Side-chain replacements in a nanobody designed against RelE

The target was RelE, the mRNA-degrading endonuclease of a RelBE toxin-antitoxin system from Streptosporangiales.

Target sequence: MTYKFDGFHGRALYELNGLPEHVRNGPLVERLLQLLESPWDAVPERPGQSMVRHAFFGEDDQGMLTFVVHDQTETLRIVDILWVG

Starting nanobody, numbered sequentially like the target: QVQLVESGGGSVQAGGSLRLSCAASGTTSSIFRVGWFRQAPGKEREGVAALYVIFGISYYADSVKGRFTVSLDNAKNTVYLQMNSLKPEDTALYYCAAVDKSNIRNLGWDAFDYWGQGTQVTVSA

Backbone model:
Amino acid sequence: MTYKFDGFHGRALYELNGLPEHVRNGPLVERLLQLLESPWDAVPERPGQSMVRHAFFGEDDQGMLTFVVHDQTETLRIVDILWVG
Amino acid sequence: QVQLVESGGGSVQAGGSLRLSCAASGTTSSIFRVGWFRQAPGKEREGVAALYVIFGISYYADSVKGRFTVSLDNAKNTVYLQMNSLKPEDTALYYCAAVDKSNIRNLGWDAFDYWGQGTQVTVSA
Repeated sequence: MTYKFDGFHGRALYELNGLPEHVRNGPLVERLLQLLESPWDAVPERPGQSMVRHAFFGEDDQGMLTFVVHDQTETLRIVDILWVG
Repeated sequence: QVQLVESGGGSVQAGGSLRLSCAASGTTSSIFRVGWFRQAPGKEREGVAALYVIFGISYYADSVKGRFTVSLDNAKNTVYLQMNSLKPEDTALYYCAAVDKSNIRNLGWDAFDYWGQGTQVTVSA
């Protein structure tokens, strides 16, 4: 079943507002939808921390999301967004 | 089924402000995206501002960026369009529109499922 979105937290709140419009209404939303369906397809941030994961987005992996998956509540929250375009 | 009813239109002088409201009723939990379109006489209908409900992400037409703000009050099932620094070229019939979650993969200004009847905004020089 699809995970629930738990919002943008911490640094991600600032970073979201700094993204170009075409990124927010495009590759970011597309990647968020994919993550809600399959959060475990993303790469863990480090060994032993399987709940904190990275996901690239954008045409040339110009962006990266860092997010936390809470399996007990089936929720996903974004804690960092990087965009180098 | 979702029903959308706009209100708040009217006449204002250039430089002024208006806030449009769109009351949503029915199966409003099925709304994935909601926003505003406008159509001036003799022109094609165009997207103005919209919001992805789940993510709280908003987006705007270039012509209104920095002047218009779309927002949602979940408790009231009401979408607002705050319009500031209005110009005569903003004169149009403004429509509230929504995308059902069955169309979750259609982004941008296409494939809106539900439409209101419109509210007129007139901006005089």

All structures and outcomes here were computed rather than measured, and real binding may differ.

The first mutant, F32A/Y59G, lowered computed binding. Nanobody F32, in CDR1, had rested against target L33, and alanine lost that contact. In CDR2, Y59 had lain along target E21 and N25. Glycine and its neighbor S58 formed backbone hydrogen bonds to N25, but nanobody Y52 lost its hold on that residue. The new bonds apparently did not repay the loss of two rings, and the starting sequence remained the working design.

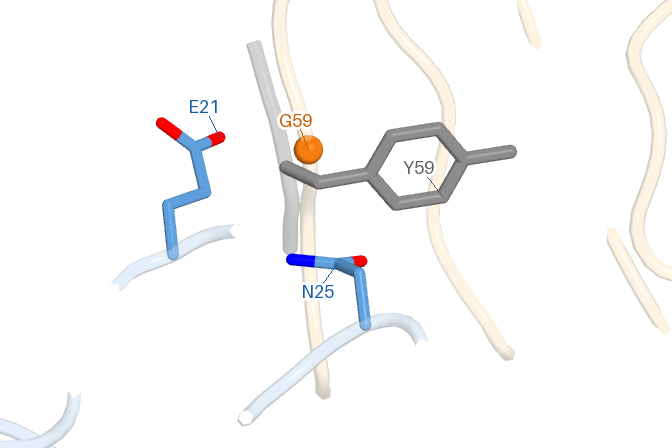
Y59G beside target E21 and N25, with the old side chain gray, the new one orange and target residues blue. Each close-up shows one of several predicted models, with close polar atoms joined by dashes; only those that persist from model to model count as bonds in the text.

With S58N/G108E, computed binding went down sharply, and no reliable pose emerged. Nanobody S58 had only grazed target E21 and R24, and G108, in CDR3, had just reached target N25. Larger side chains may have lacked room, though such faint contacts explain little.

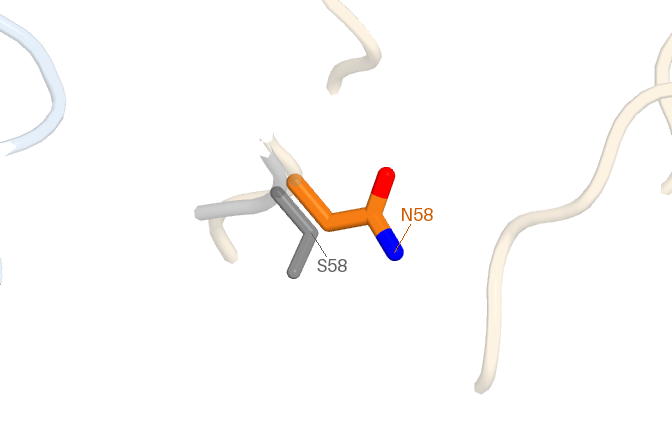
S58N, with no target residue close enough to be drawn.

F55V/S58R also brought a large fall in computed binding. Nanobody F55, in CDR2, had touched target F5, in a loop, and the helical residues V29, L32, L33 and L36. Valine probably could not span this hydrophobic patch, but the complex was too uncertain to separate its effect from the arginine's.

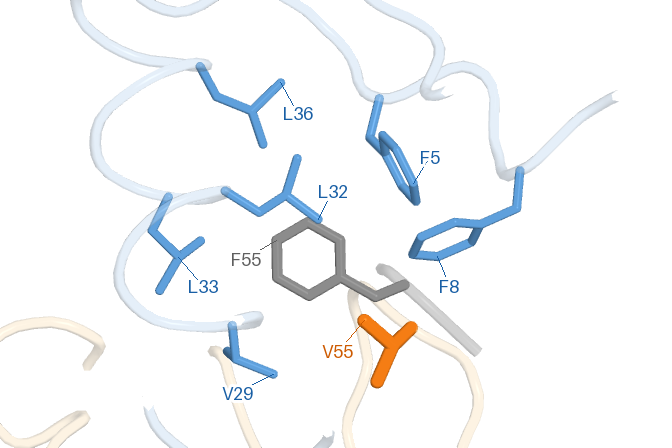
F55V among target F5, F8, V29, L32, L33 and L36.

Computed binding went down for F55L/Y59F. Leucine still reached target F5, V29 and L32 but lost L33 and L36, while nanobody I57 slipped away from target L16. Phenylalanine at 59 kept the tyrosine's contacts, so poorer coverage of the hydrophobic patch was the likelier cause.

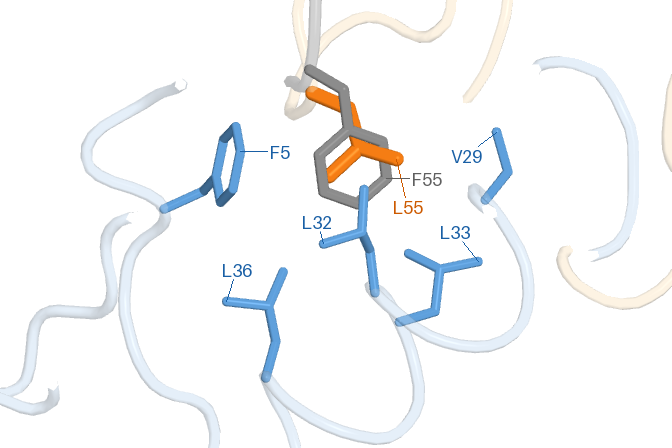
F55L with target F5, V29, L32, L33 and L36.

The mutant Y52L/I54V/F55I/I104M sent computed binding far down and could not be placed with confidence. It removed two CDR2 rings that had met target V29, along with the hydrogen bond from Y52 to target N25. Aliphatic substitutes may have covered too little surface, although the changes at 54, near target F5, and 104, against target L33, could have contributed.

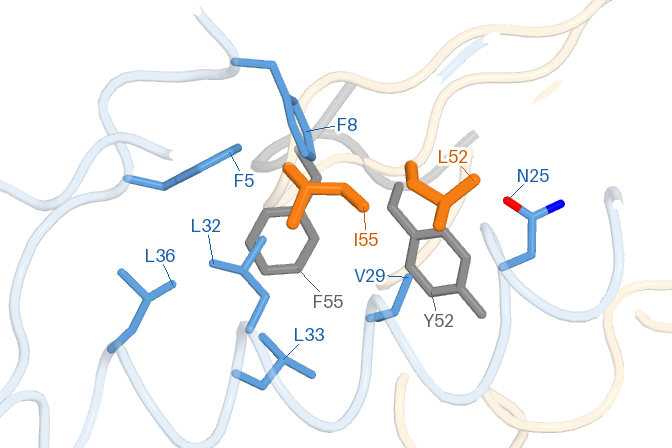
F55I and Y52L with target F5, F8, N25, V29, L32, L33 and L36.

I54V/S58D/I104W/R105D cut computed binding severely, leaving no dependable complex. Aspartate at 58 introduced negative charge near target E21, and tryptophan added bulk where isoleucine had met target L33. Either could have been unfavorable. Nanobody R105 had made no steady target contact.

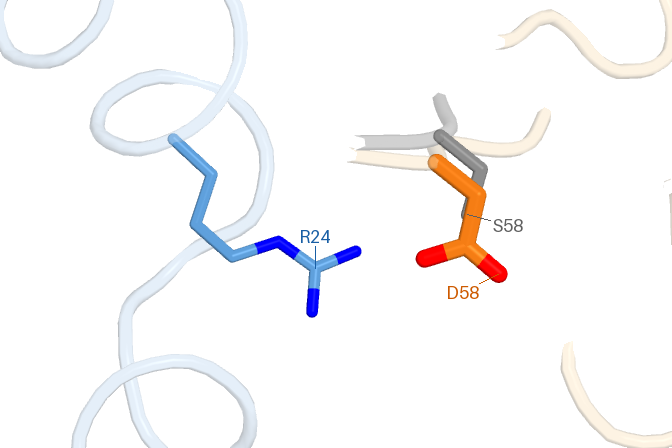
S58D near target R24.

For S58T/V99I/W109F/A111N, computed binding went far down and the pose was unresolved. None of the three CDR3 positions had steadily touched the target, and S58 hardly had. The contacts did not explain this result, which might reflect a change in loop shape.

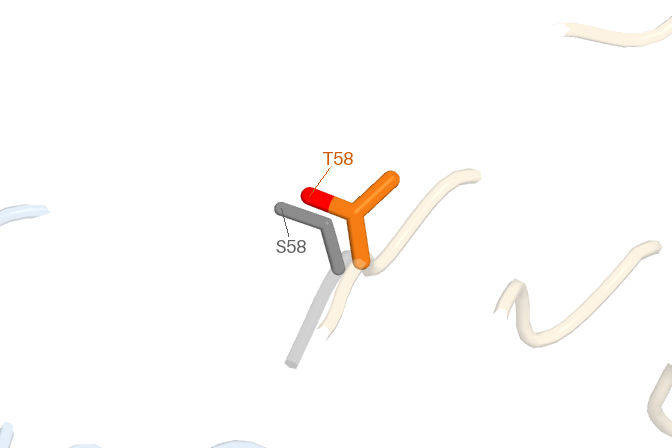
S58T, with no target residue near enough to appear.

A steep drop in computed binding followed I57R/S58D/Y59W/R105D. Nanobody I57 had nestled against target F8, L16 and R24, so arginine brought positive charge to a largely nonpolar site beside another arginine. That mismatch was plausible, as was crowding by tryptophan at 59, but no trustworthy pose confirmed either.

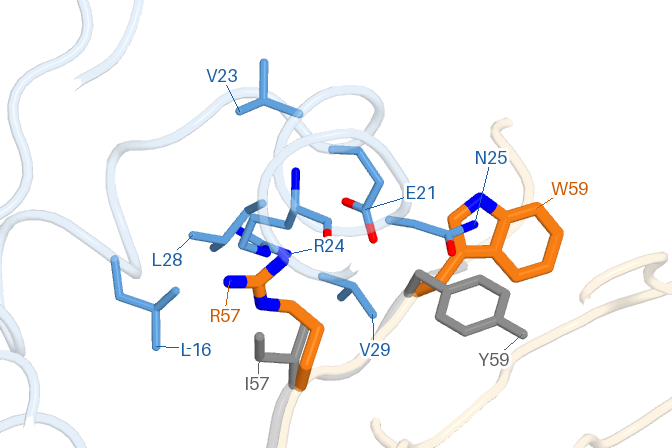
I57R and Y59W laid onto the earlier pose, with target L16, E21, V23, R24, N25, L28 and V29.

F55I/Y59H took computed binding down a long way, without a clear binding mode. Isoleucine retained the hydrophobicity of F55 but not its broad, flat face, and histidine offered target E21 and N25 a smaller ring. As with valine and leucine, shape at 55 seemed to matter.

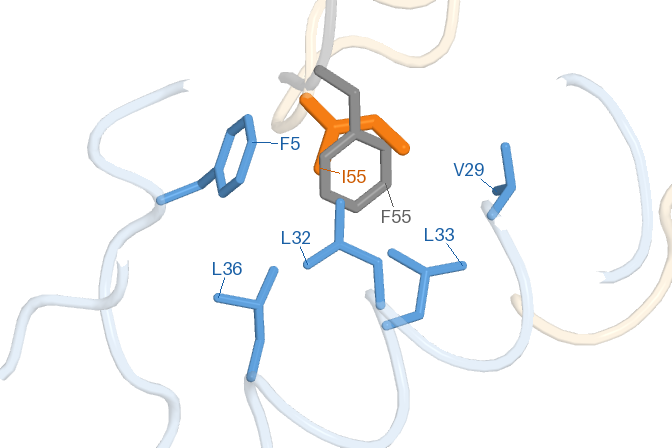
F55I against target F5, V29, L32, L33 and L36.

Computed binding dropped heavily with F32V/F55S, and the model found no convincing placement. Both phenylalanines had touched target L33. A short branched residue and a small polar one presumably left much of the hydrophobic patch uncovered.

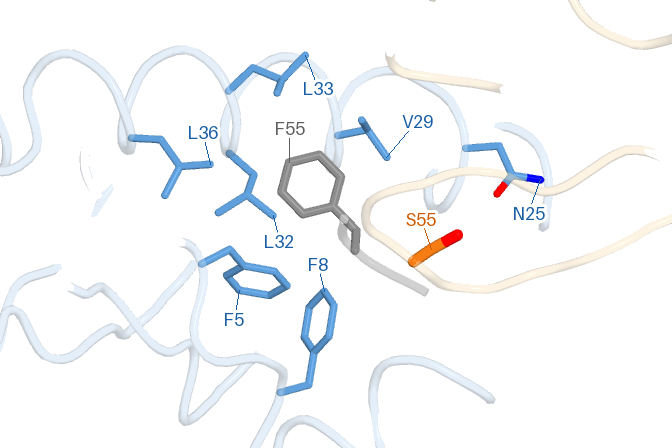
F55S with target F5, F8, N25, V29, L32, L33 and L36.

F55L/V99L/G108D/W109F pushed computed binding far down, with no settled pose. Leucine at 55 had still allowed a defined complex when paired with Y59F, so the CDR3 replacements probably added to the loss. Aspartate at 108, for example, placed a charged side chain where glycine had approached target N25.

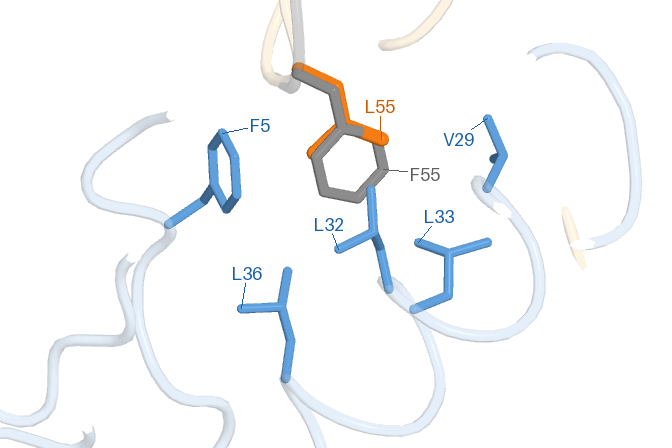
F55L laid onto the earlier pose, with target F5, V29, L32, L33 and L36.

With Y59L/R105V, computed binding went down and the pose was uncertain. Leucine replaced the ring lying along target E21 and N25, while valine removed a CDR3 charge that had no steady target partner. The contacts could not show which mattered.

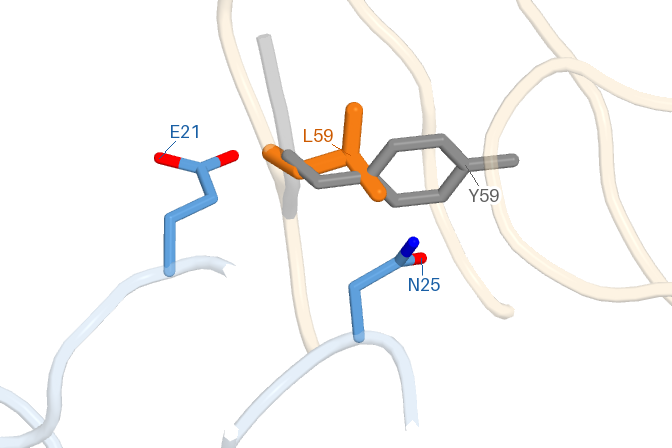
Y59L beside target E21 and N25.

I104N/L107F raised computed binding. In CDR3, asparagine kept the contact with target L33. Phenylalanine retained the leucine's contacts with target G26 and E30, reached V29 and made a backbone hydrogen bond to N25. Nanobody I57 also gained target L28. Fuller coverage of this helical surface may have helped, though neither replacement was tested alone. This mutant became the working design.

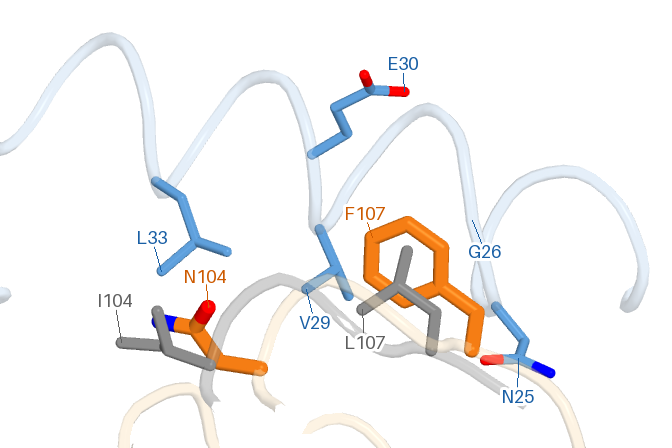
L107F and I104N with target N25, G26, V29, E30 and L33.

On that background, T28I/F55L/R105V/F107S brought computed binding down sharply and yielded no credible pose. Nanobody T28 had made no steady contact, but R105 now lay against target L33. Shortening it together with F55 and F107 probably stripped too much contact from the target's V29 and L33.

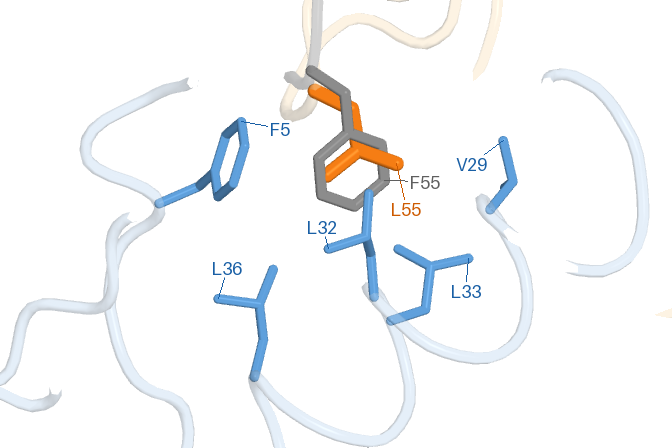
F55L facing target F5, V29, L32, L33 and L36.

Computed binding also went far down for F32T/S58I/R105Y/F107W, whose placement was unreliable. Threonine removed a ring that now touched target V29 and L33, and isoleucine added bulk where S58 made a backbone hydrogen bond to target R24. The larger CDR3 aromatics may also have fitted poorly against the helix.

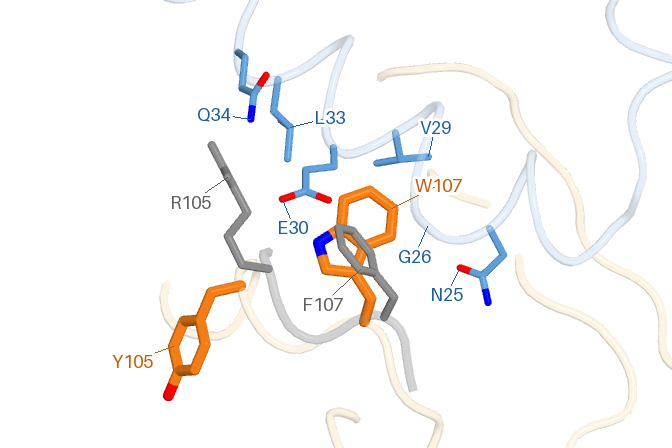
F107W and R105Y laid onto the earlier pose, with target N25, G26, V29, E30, L33 and Q34.

N104D/F107D caused a large decline in computed binding, with no well-defined complex. One aspartate replaced a neighbor of target L33, and the other a ring against target V29 and E30. Burying carboxylates on nonpolar surface, near an existing negative charge, would be expected to be costly.

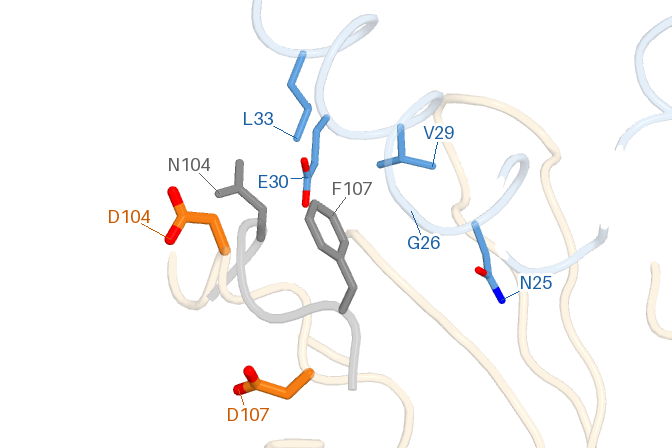
F107D and N104D with target N25, G26, V29, E30 and L33.

Computed binding went up with Y52F/I54E/Y59L/F107L. Phenylalanine at 52 gave up the hydrogen bond to target N25 but stayed against N25 and V29. Where I54 had only brushed target F5, glutamate lay against it and hydrogen-bonded to its backbone. L59 touched target E21 and N25, and nanobody S58 gained a backbone hydrogen bond to N25. The restored L107 lost its own bond to N25 but kept target G26, V29 and E30, while I57 lost target L28.

The glutamate's bond was a plausible source of the gain, though it was not isolated. Y59L, earlier part of a weaker mutant, was evidently acceptable in this setting. All four replacements were carried into the working design.

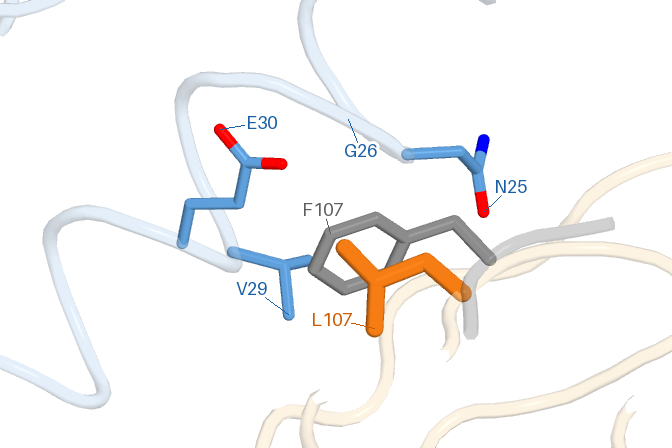
F107L with target N25, G26, V29 and E30.

R33Q/F52L drove computed binding far down. Nanobody R33, in CDR1, had hydrogen-bonded to target N25, whereas glutamine made no steady contact. The pose shifted, and leucine at 52 met target F5 instead of N25 and V29. Losing two holds on N25 together probably unseated the nanobody.

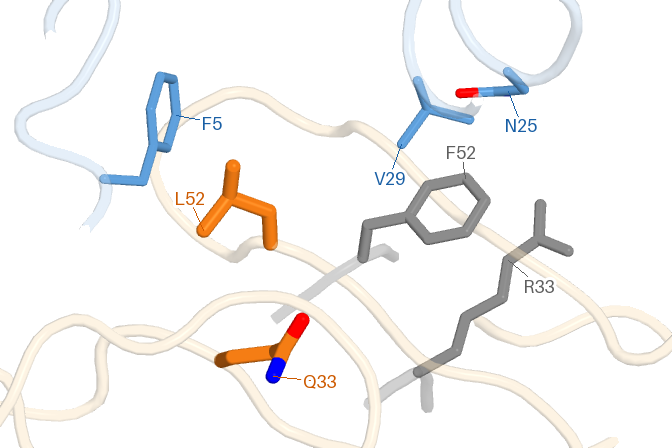
F52L and R33Q with target F5, N25 and V29.

F52N/I57F/R105N/L107I lowered computed binding greatly. The nanobody adopted a different pose, with N52 hydrogen-bonded to target D80, F57 against target V52, R53, H54, M64 and T66, and I107 beside target G18. Position 105 had no steady contact before or after. Altering three residues that had fitted the original site probably cost more than the new contacts returned.

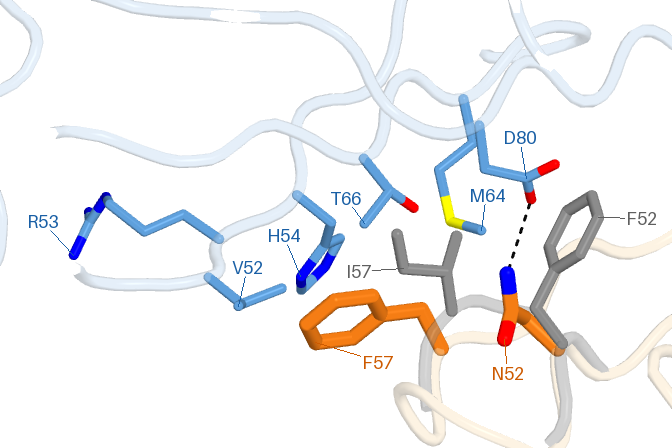
I57F and F52N, with the old binder laid onto the new pose, near target V52, R53, H54, M64, T66 and D80.

The best design overall carried Y52F/I54E/Y59L/I104N relative to the start. Its computed binding was far higher, and its interface was predicted with moderate confidence.

Final nanobody: QVQLVESGGGSVQAGGSLRLSCAASGTTSSIFRVGWFRQAPGKEREGVAALFVEFGISLYADSVKGRFTVSLDNAKNTVYLQMNSLKPEDTALYYCAAVDKSNNRNLGWDAFDYWGQGTQVTVSA

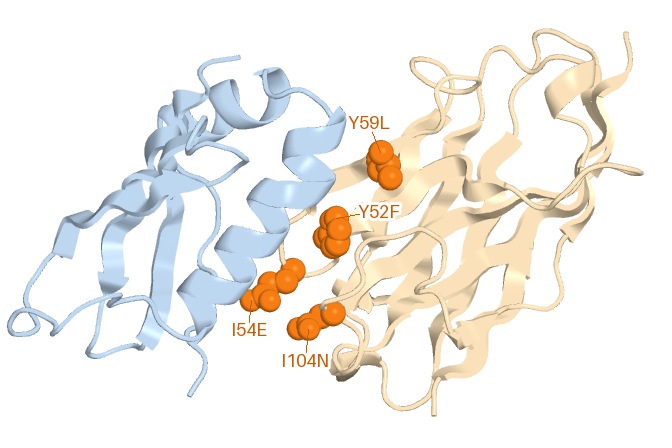
The final complex, with the target pale blue, the nanobody pale orange and side chains that differ from the start as orange spheres.

The predictions favored a binder that covered the target's hydrophobic patch mainly with CDR2. Phenylalanine at nanobody position 55 spanned target F5, V29, L32, L33 and L36, and isoleucine at 57 fitted F8, L16 and R24. Position 52 suited an aromatic ring, with or without a hydroxyl, and 107 accepted leucine or phenylalanine. Nanobody F32 and N104 bordered target L33, and L59 lay along target E21 and N25.

Polar contacts completed the preferred interface. Target N25 bonded to nanobody R33 and through a backbone hydrogen bond to S58, while the backbone of target F5 bonded to nanobody E54. Target E21 made a backbone hydrogen bond with framework Y60 and a salt bridge with K65, although framework D62 left a like charge nearby.

The predictions disfavored mutants with smaller residues at 32 or 55, nonaromatic ones at 52, larger ones at 58 or 108, or charges at 57, 104 or 107. Because every mutant combined replacements, these preferences remain inferences about the individual positions.